The target was peptide deformylase from an Altiarchaeales archaeon.

Target sequence: MHLINNKEYSKEDFEKRLRFETEPVKRVTPVLQQVAVDLLEEMYNLNAIGLAANQVGLRMRLCSIDPAFMQNKKMPVIMFNPEVVECGEEFFTSPEGCLSLPGLGLKVPRIRNVKVKFLGLDGKEYTIEDDNSLLSAVIQHEIDHLDGFLMTDRSLEKIEINYNTEV

Starting minibinder sequence: PRVYSLREPRATATATLLDERDGVEVWRLDVHDRRTGEDLTFILTIEGNRVRVDADDRERYRRALFGYDGVVHRLVAYVVFR

Modelled complex:
């Protein structure tokens, strides 16, 4: 896996590699289970709390998240075909970074609560709905990647760099 | 009266300040989705760190927020962090 970032690619090539809607997987096969485990390991190796498959050149609707990793805990969630199916009416300010945009920190408005439907590593359908604003922001950030969006589409309001909030 | 506008390839959006008193701001957000031709209107209420969006149709609201259109969030960020 090789991280796609704006330092190694021209602006045009960077956007071509990240600016597309990922295809949903049809079924969680043993091969895709291993791909998902590899993505999660890459997320931890990059010291991140979220990673979308297309950020590492995999053209599939898959992401890994672990906001607990900010507190040196490992409680990962692997999501195939994540989709927001319900959302709240309140924004909160999320201080965010992005592995694909090194050195950039933004204040990003995110919805405080989302309900996300996804396939787990076992191929079964799950939902997550939680009043945890960090979890909500990480989920929204990674689903955006899978839809071809970057945090710069959501905000241009810079902050001081915060290494603990990169996803 | 304050009005902010964004013009992007996928959408145009305008935020209009409707009311400002006692630390509370009320904005109208008008969004035109250039891909679908859809027009959306939201009411944004800002009180301190709380930012609430009032929308009559939750499905249209969700589609505007989580589809391919990022301009709503950019407009909200501009209004909130100005």

All structures and binding effects described here were predicted by computation, and none was measured in the laboratory.

The first mutant carried Leu6His in the binder's first strand, where the leucine had no lasting contact with the target. The substitution was predicted to be tolerated, with no gain over the starting design, and was not kept. The histidine also stayed clear of the target, which probably explains the indifference.

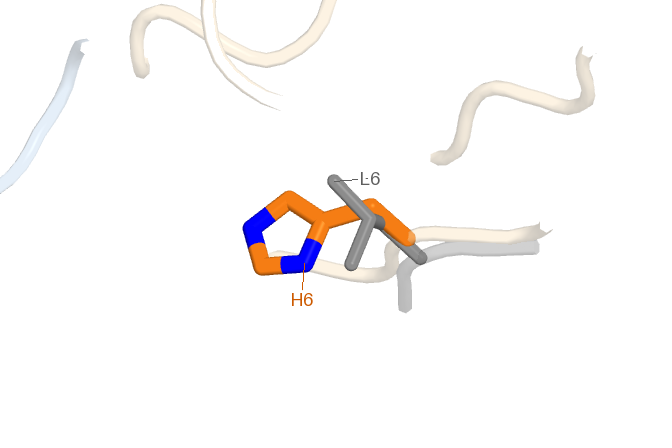
Leu6His, with no target residue near enough to draw; close-ups show the old side chain in gray, the new one in orange and target residues in blue. Throughout, dashed lines are the polar contacts of just the one model drawn; only those that persist from model to model count as bonds in the text.

Ala77Leu enlarged a residue of the binder's second helix that rested against target Pro109 and Ser155. The mutant ranked lower than the starting design. No reliable bound structure emerged, but a branched side chain may have been too bulky where the helix approached the target so closely.

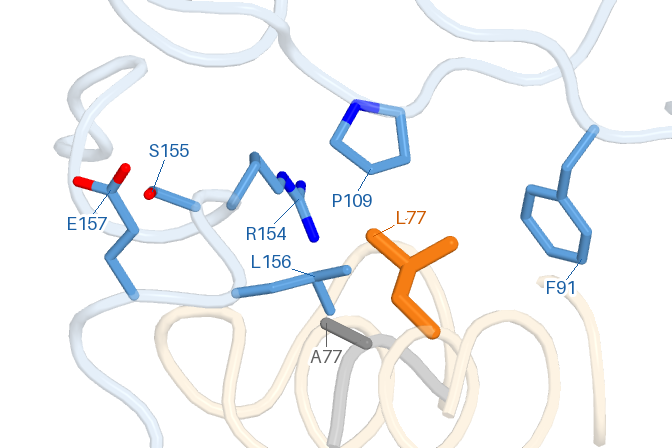
Ala77Leu beside target Phe91, Pro109 and Arg154 to Glu157.

In the binder's first helix, Phe66Leu replaced a ring that lay against target Val84, Cys87, Ile111 and Gln140. This was predicted to be severely damaging, and the binder could not be placed with confidence. Leucine is also hydrophobic, so hydrophobicity alone was evidently not enough at this position.

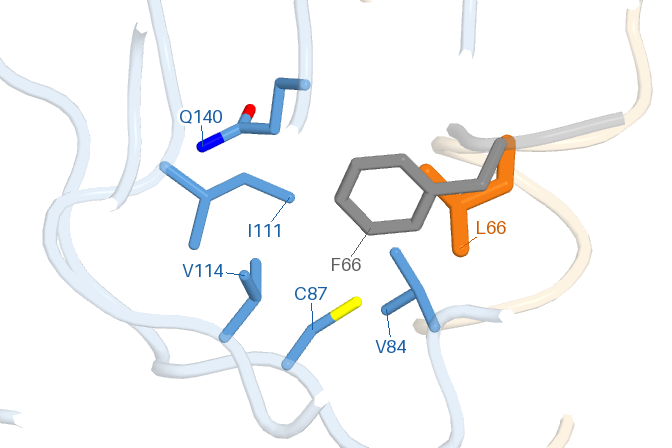
Phe66Leu with target Val84, Cys87, Ile111, Val114 and Gln140.

Tyr61His altered the same helix, where the tyrosine touched target Cys87 and Glu89 and hydrogen-bonded to the backbone of Gly88. The modelled interface deteriorated sharply. The binding mode became uncertain, possibly because the shorter histidine could neither cover the same surface nor reach that backbone.

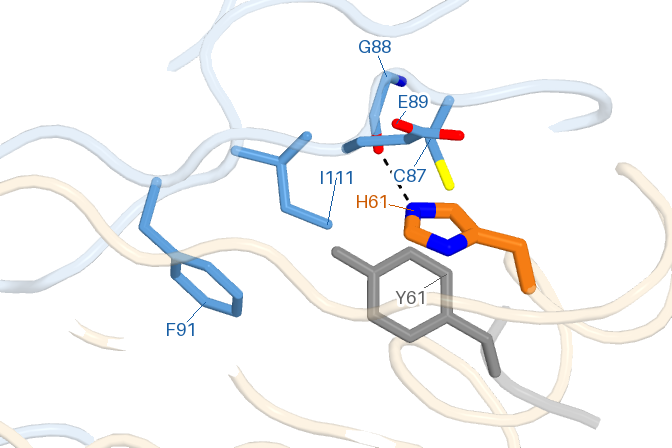
Tyr61His near target Cys87, Gly88, Glu89, Phe91 and Ile111.

The neighbouring binder arginine, changed by Arg62Gln, ran along the target strand from Val84 to Cys87 and hydrogen-bonded to the Val84 backbone. The mutant was predicted to bind more weakly and gave no dependable complex. Glutamine can donate hydrogen bonds, but may have lacked the reach or the positive charge suited to a strand bearing target Glu86.

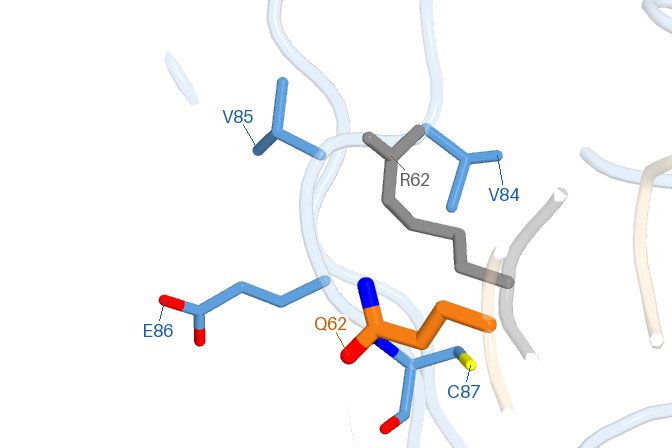
Arg62Gln alongside target Val84 to Cys87.

Leu65Lys put a charge into the binder's first helix, at a residue that touched target Phe91 and Ile111 and hydrogen-bonded through its backbone to Arg154. The ranking was essentially unchanged, and the substitution was not kept. Lysine retained only the Ile111 contact, and the binder shifted: its Asn49 and Val51 now paired with the backbones of target Phe91 and Glu89, in place of its Val51 and Val53. This alternative pairing may have offset the losses.

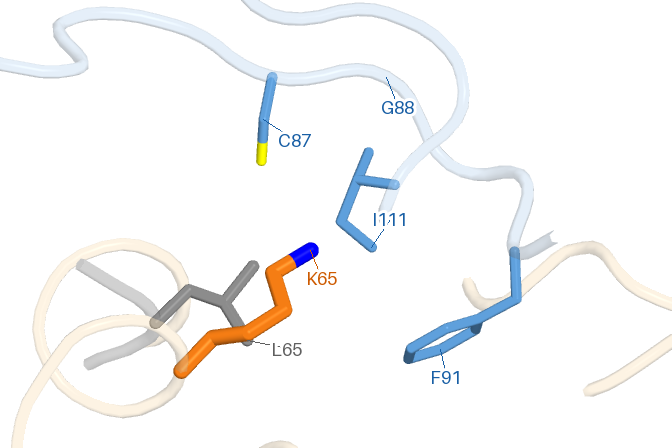
Leu65Lys with target Cys87, Gly88, Phe91 and Ile111.

Phe66Lys again removed the binder ring that met target Val84, Cys87, Ile111 and Gln140. It was predicted to be tolerated but brought no advantage, so the starting design remained the best design so far. The lysine only grazed target Glu21, Asp147, Phe149 and Arg154, and binder Arg74 lost its backbone bond to Arg154. The ring was therefore not indispensable. Nearby acidic groups might have offered lysine an option closed to leucine, though such faint contacts hardly explain the difference.

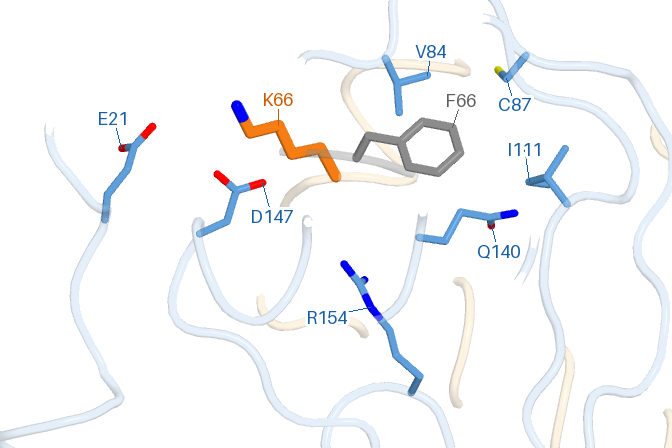
Phe66Lys among target Glu21, Val84, Cys87, Ile111, Gln140, Asp147 and Arg154.

Val51Phe fell in the binder's fifth strand, where the valine leaned on target Phe91 and formed a backbone hydrogen bond with it. The substitution was predicted to diminish binding. The model settled on no clear arrangement, perhaps because a second ring beside Phe91 crowded the paired backbones.

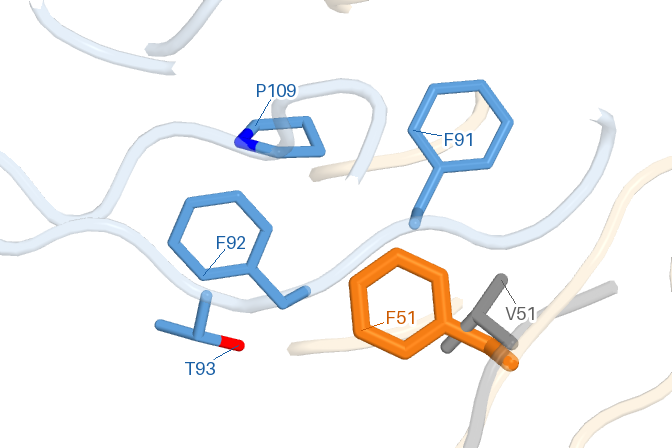
Val51Phe facing target Phe91, Phe92, Thr93 and Pro109.

Phe81Gln exchanged an aromatic residue of the binder's second helix, in contact with target Thr93, Lys107 and Glu157, for an amide. This mutant ranked lower, and its placement was unreliable. Although these partners are polar, their side chains include nonpolar carbons that a broad ring probably covered better.

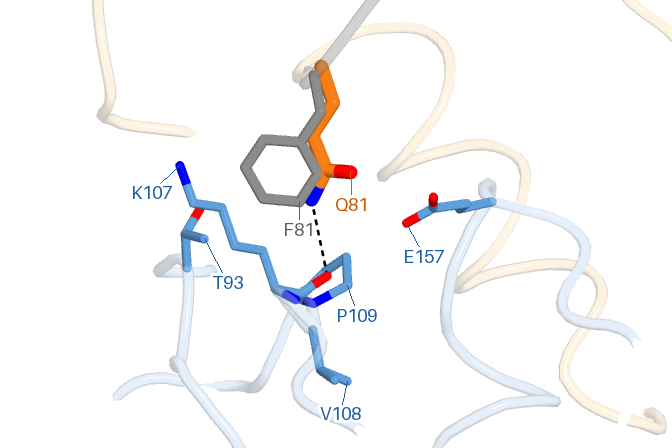
Phe81Gln with target Thr93, Lys107, Val108, Pro109 and Glu157.

Ala77Asp introduced an acid where the binder's alanine met target Pro109 and Ser155. The modelled interface deteriorated, leaving no trustworthy structure to inspect. Burying a carboxylate against proline would be costly, and together with the leucine result this suggested a site best suited to a small, uncharged residue.

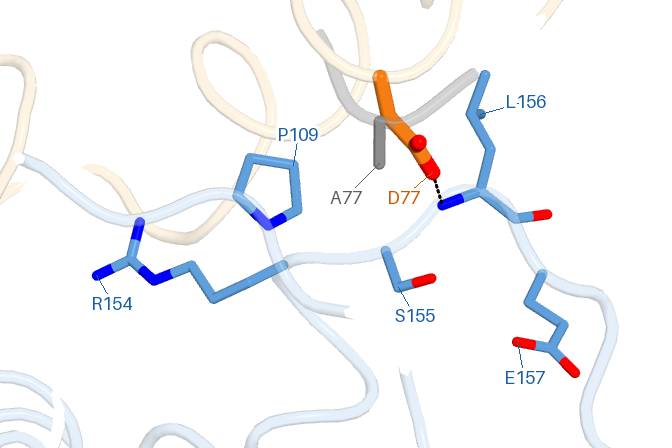
Ala77Asp beside target Pro109 and Arg154 to Glu157.

Arg50Asn, in the binder's fifth strand, replaced the salt-bridge partner of target Glu90. Predicted binding was much weaker, and no convincing complex was obtained. The short, neutral asparagine could not form that ion pair, which may have helped hold the strand against this acidic loop.

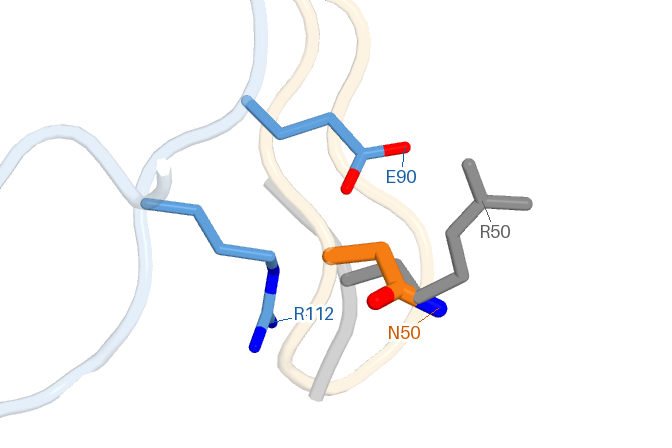
Arg50Asn near target Glu90 and Arg112.

Gly67Ile added a side chain in the loop after the binder's first helix, where glycine only brushed target Phe149 and Arg154. It was predicted to be damaging, and the bound position was left in doubt. Such light contacts did not account for the result, but the loop may have needed backbone angles that isoleucine adopts poorly.

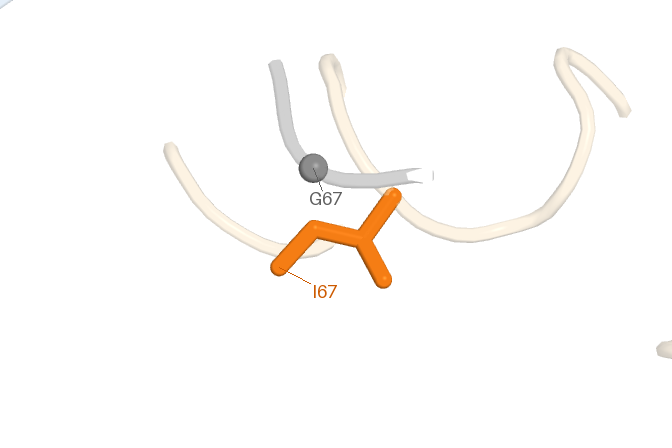
Gly67Ile, with no target residue close enough to draw.

Leu44Lys placed a charge in the binder's fourth strand, at a leucine that touched target Phe91. The mutant ranked far higher and became the best design so far. The lysine itself had no persistent partner on the target, but the binder moved. Its Asn49 gained contact and a hydrogen bond with target Glu90, plus backbone pairing with Phe91. Binder Val51 lost its own pairing with Phe91, and Val53 lost both its pairing with Glu89 and its contact with Phe91. The benefit was presumably indirect, although a similar shift had brought no gain with Leu65Lys.

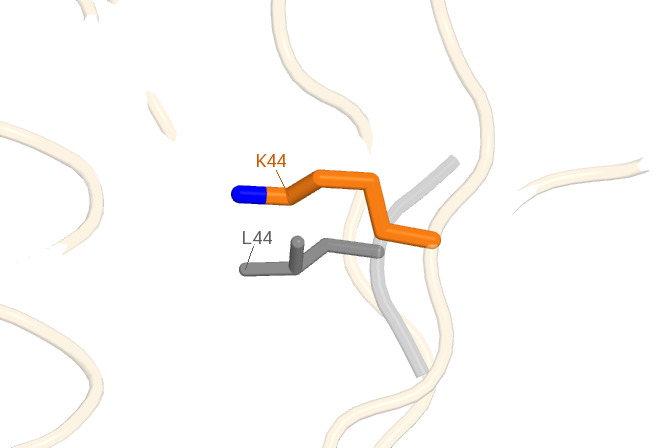
Leu44Lys, with the old binder laid onto the new pose and no target residue close enough to draw.

On this background, one mutant combined Leu65Phe and Phe66Arg in the binder's first helix with Val76Met and Phe81His in the second. Leu65 had touched target Ile111, Phe66 had touched Val84 and Cys87, and Val76 had touched Phe91. Binder Phe81 had spanned target Phe91, Phe92, Thr93, Pro109 and Leu156. The set was predicted to diminish binding greatly and yielded no credible complex. Disturbing so much nonpolar packing at once was a plausible cause, but no single substitution could be blamed.

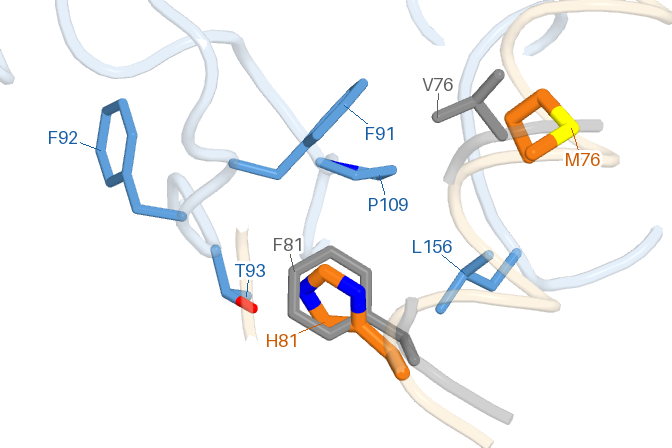
Phe81His and Val76Met with target Phe91, Phe92, Thr93, Pro109 and Leu156.

Another mutant combined Asn49Gln, Leu65Ile, His73Asn and Ala77Ser. The binder's loop residue Asn49 had bonded to target Glu90 and Phe91, and its Leu65 had touched Ile111. In its second helix, His73 and Ala77 had both met target Phe91 and Pro109, with His73 also bonding to Arg154. The combination ranked about level with the best design so far and was not adopted. Gln49 kept only the backbone pairing with target Phe91, Ser77 kept Pro109, and Ile65 and Asn73 made just glancing contacts. The binder shifted, losing the salt bridge from its Arg52 to target Glu89, while its Arg2 and Tyr4 reached target Tyr163 and Ile161. Gains and losses may have cancelled.

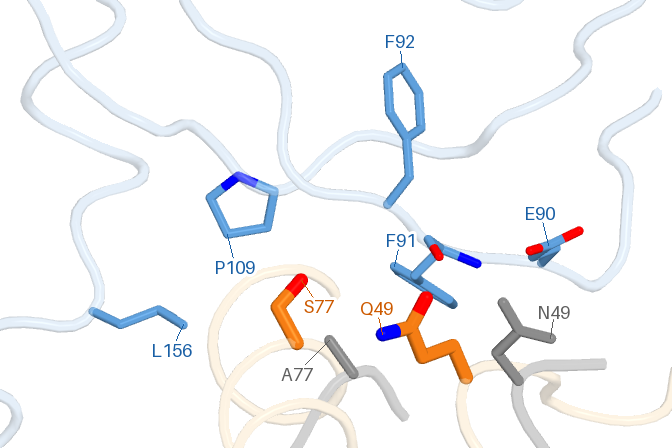
Asn49Gln and Ala77Ser with target Glu90, Phe91, Phe92, Pro109 and Leu156.

His73Tyr changed only the binder histidine that lay against target Phe91, Pro109 and Arg154 and hydrogen-bonded to the last of these. It was predicted to boost binding and was carried forward with Lys44. Tyrosine kept all these neighbours, added target Ile111, and hydrogen-bonded to the Pro109 backbone instead of Arg154. The longer ring probably filled this largely nonpolar site better while giving its hydroxyl a partner. Elsewhere, binder Val3 paired with the backbone of target Asn164 and binder Tyr4 met Ile161 and Tyr163, although binder Asn49 lost its hold on Glu90.

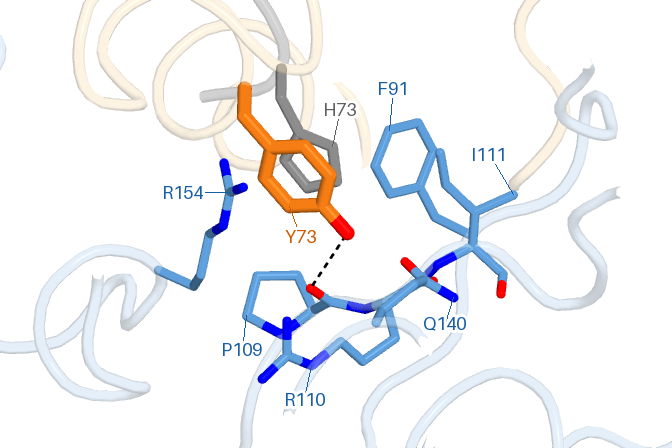
His73Tyr among target Phe91, Pro109, Arg110, Ile111, Gln140 and Arg154.

Leu6His was then tried in the best design so far, where the binder's leucine now touched target Ile159 and Ile161. The modelled interface improved, and the substitution was retained. The histidine made no consistent contact, and the recent contacts of binder Val3 and Tyr4 disappeared. However, binder Asn49 regained its hydrogen bond to target Glu90, and binder Val53 bonded through its backbone to Glu89. These exchanges did not clearly explain the gain, but the contrast with the first mutant suggested that the effect depended on background.

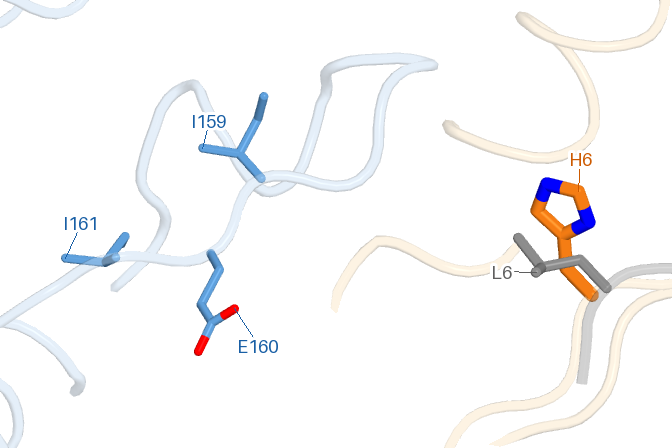
Leu6His next to target Ile159, Glu160 and Ile161.

The next mutant combined Ala15Leu and Lys44Leu, in the binder's second and fourth strands, with Glu59Lys and Val71Ala, in its first and second helices. None of the old residues was in regular contact with the target. The mutant was predicted to bind more tightly, and the whole set was kept. The new residues also stayed off the target, but binder Val3 and Tyr4 recovered their contacts with target Asn164, Ile161 and Tyr163. Binder Val53 lost Glu89, and Leu65 lost Phe91. An effect through the binder's own fold was possible, though no substitution could be credited individually. The return of Leu44 showed that lysine was not required there in this background.

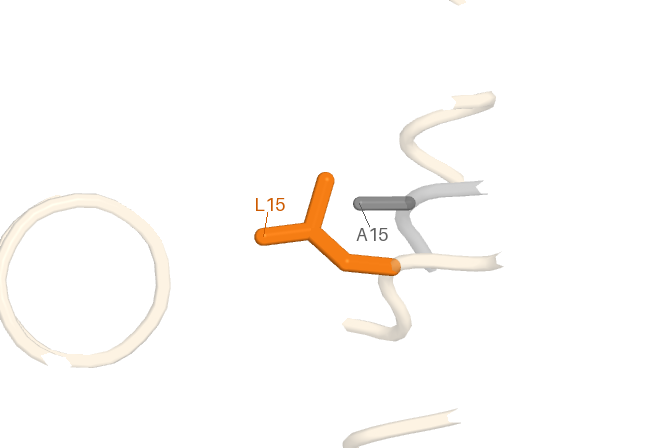
Ala15Leu, with no target residue close enough to draw.

This mutant was the best overall, ranking far higher than the starting design and having a confidently predicted interface. It differed from the start by Leu6His, Ala15Leu, Glu59Lys, Val71Ala and His73Tyr.

Final sequence: PRVYSHREPRATATLTLLDERDGVEVWRLDVHDRRTGEDLTFILTIEGNRVRVDADDRKRYRRALFGYDGAVYRLVAYVVFR

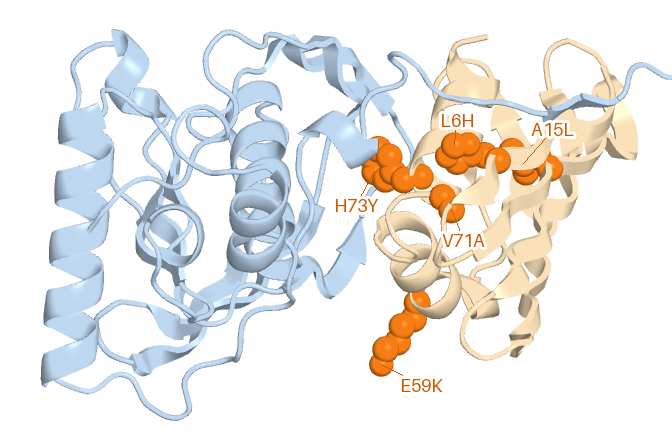
The whole final complex, with the target in pale blue, the binder in pale orange and side chains that differ from the start as orange spheres.

Overall, the predictions favored nonpolar cover for target Phe91 and Pro109, supplied by the binder's second helix through Tyr73, Val76, Ala77, Val80 and Phe81. Position 73 benefited from an aromatic ring able to hydrogen-bond to the Pro109 backbone, position 77 suited a small, uncharged residue, and position 81 preferred phenylalanine to glutamine. Along target Val84 to Phe91, the models favored backbone pairing through binder Asn49 and Val51, a positive Arg50 opposite Glu90, and a long Arg62 reaching the strand backbone. Binder Phe66 covered target Cys87 and Ile111, although lysine was tolerated there in the starting design.

The final model also engaged the target's C-terminal segment. Binder Val3 and Ser5 paired with the backbones of target Asn164 and Asn162, while binder Tyr4, Tyr78 and, in this design, His6 lay against Ile161. The predictions, mostly from the starting background, argued against bulk at binder positions 51, 67 and 77, an acid at 77, leucine at 66, and the shorter side chains tried at 50, 61 and 62.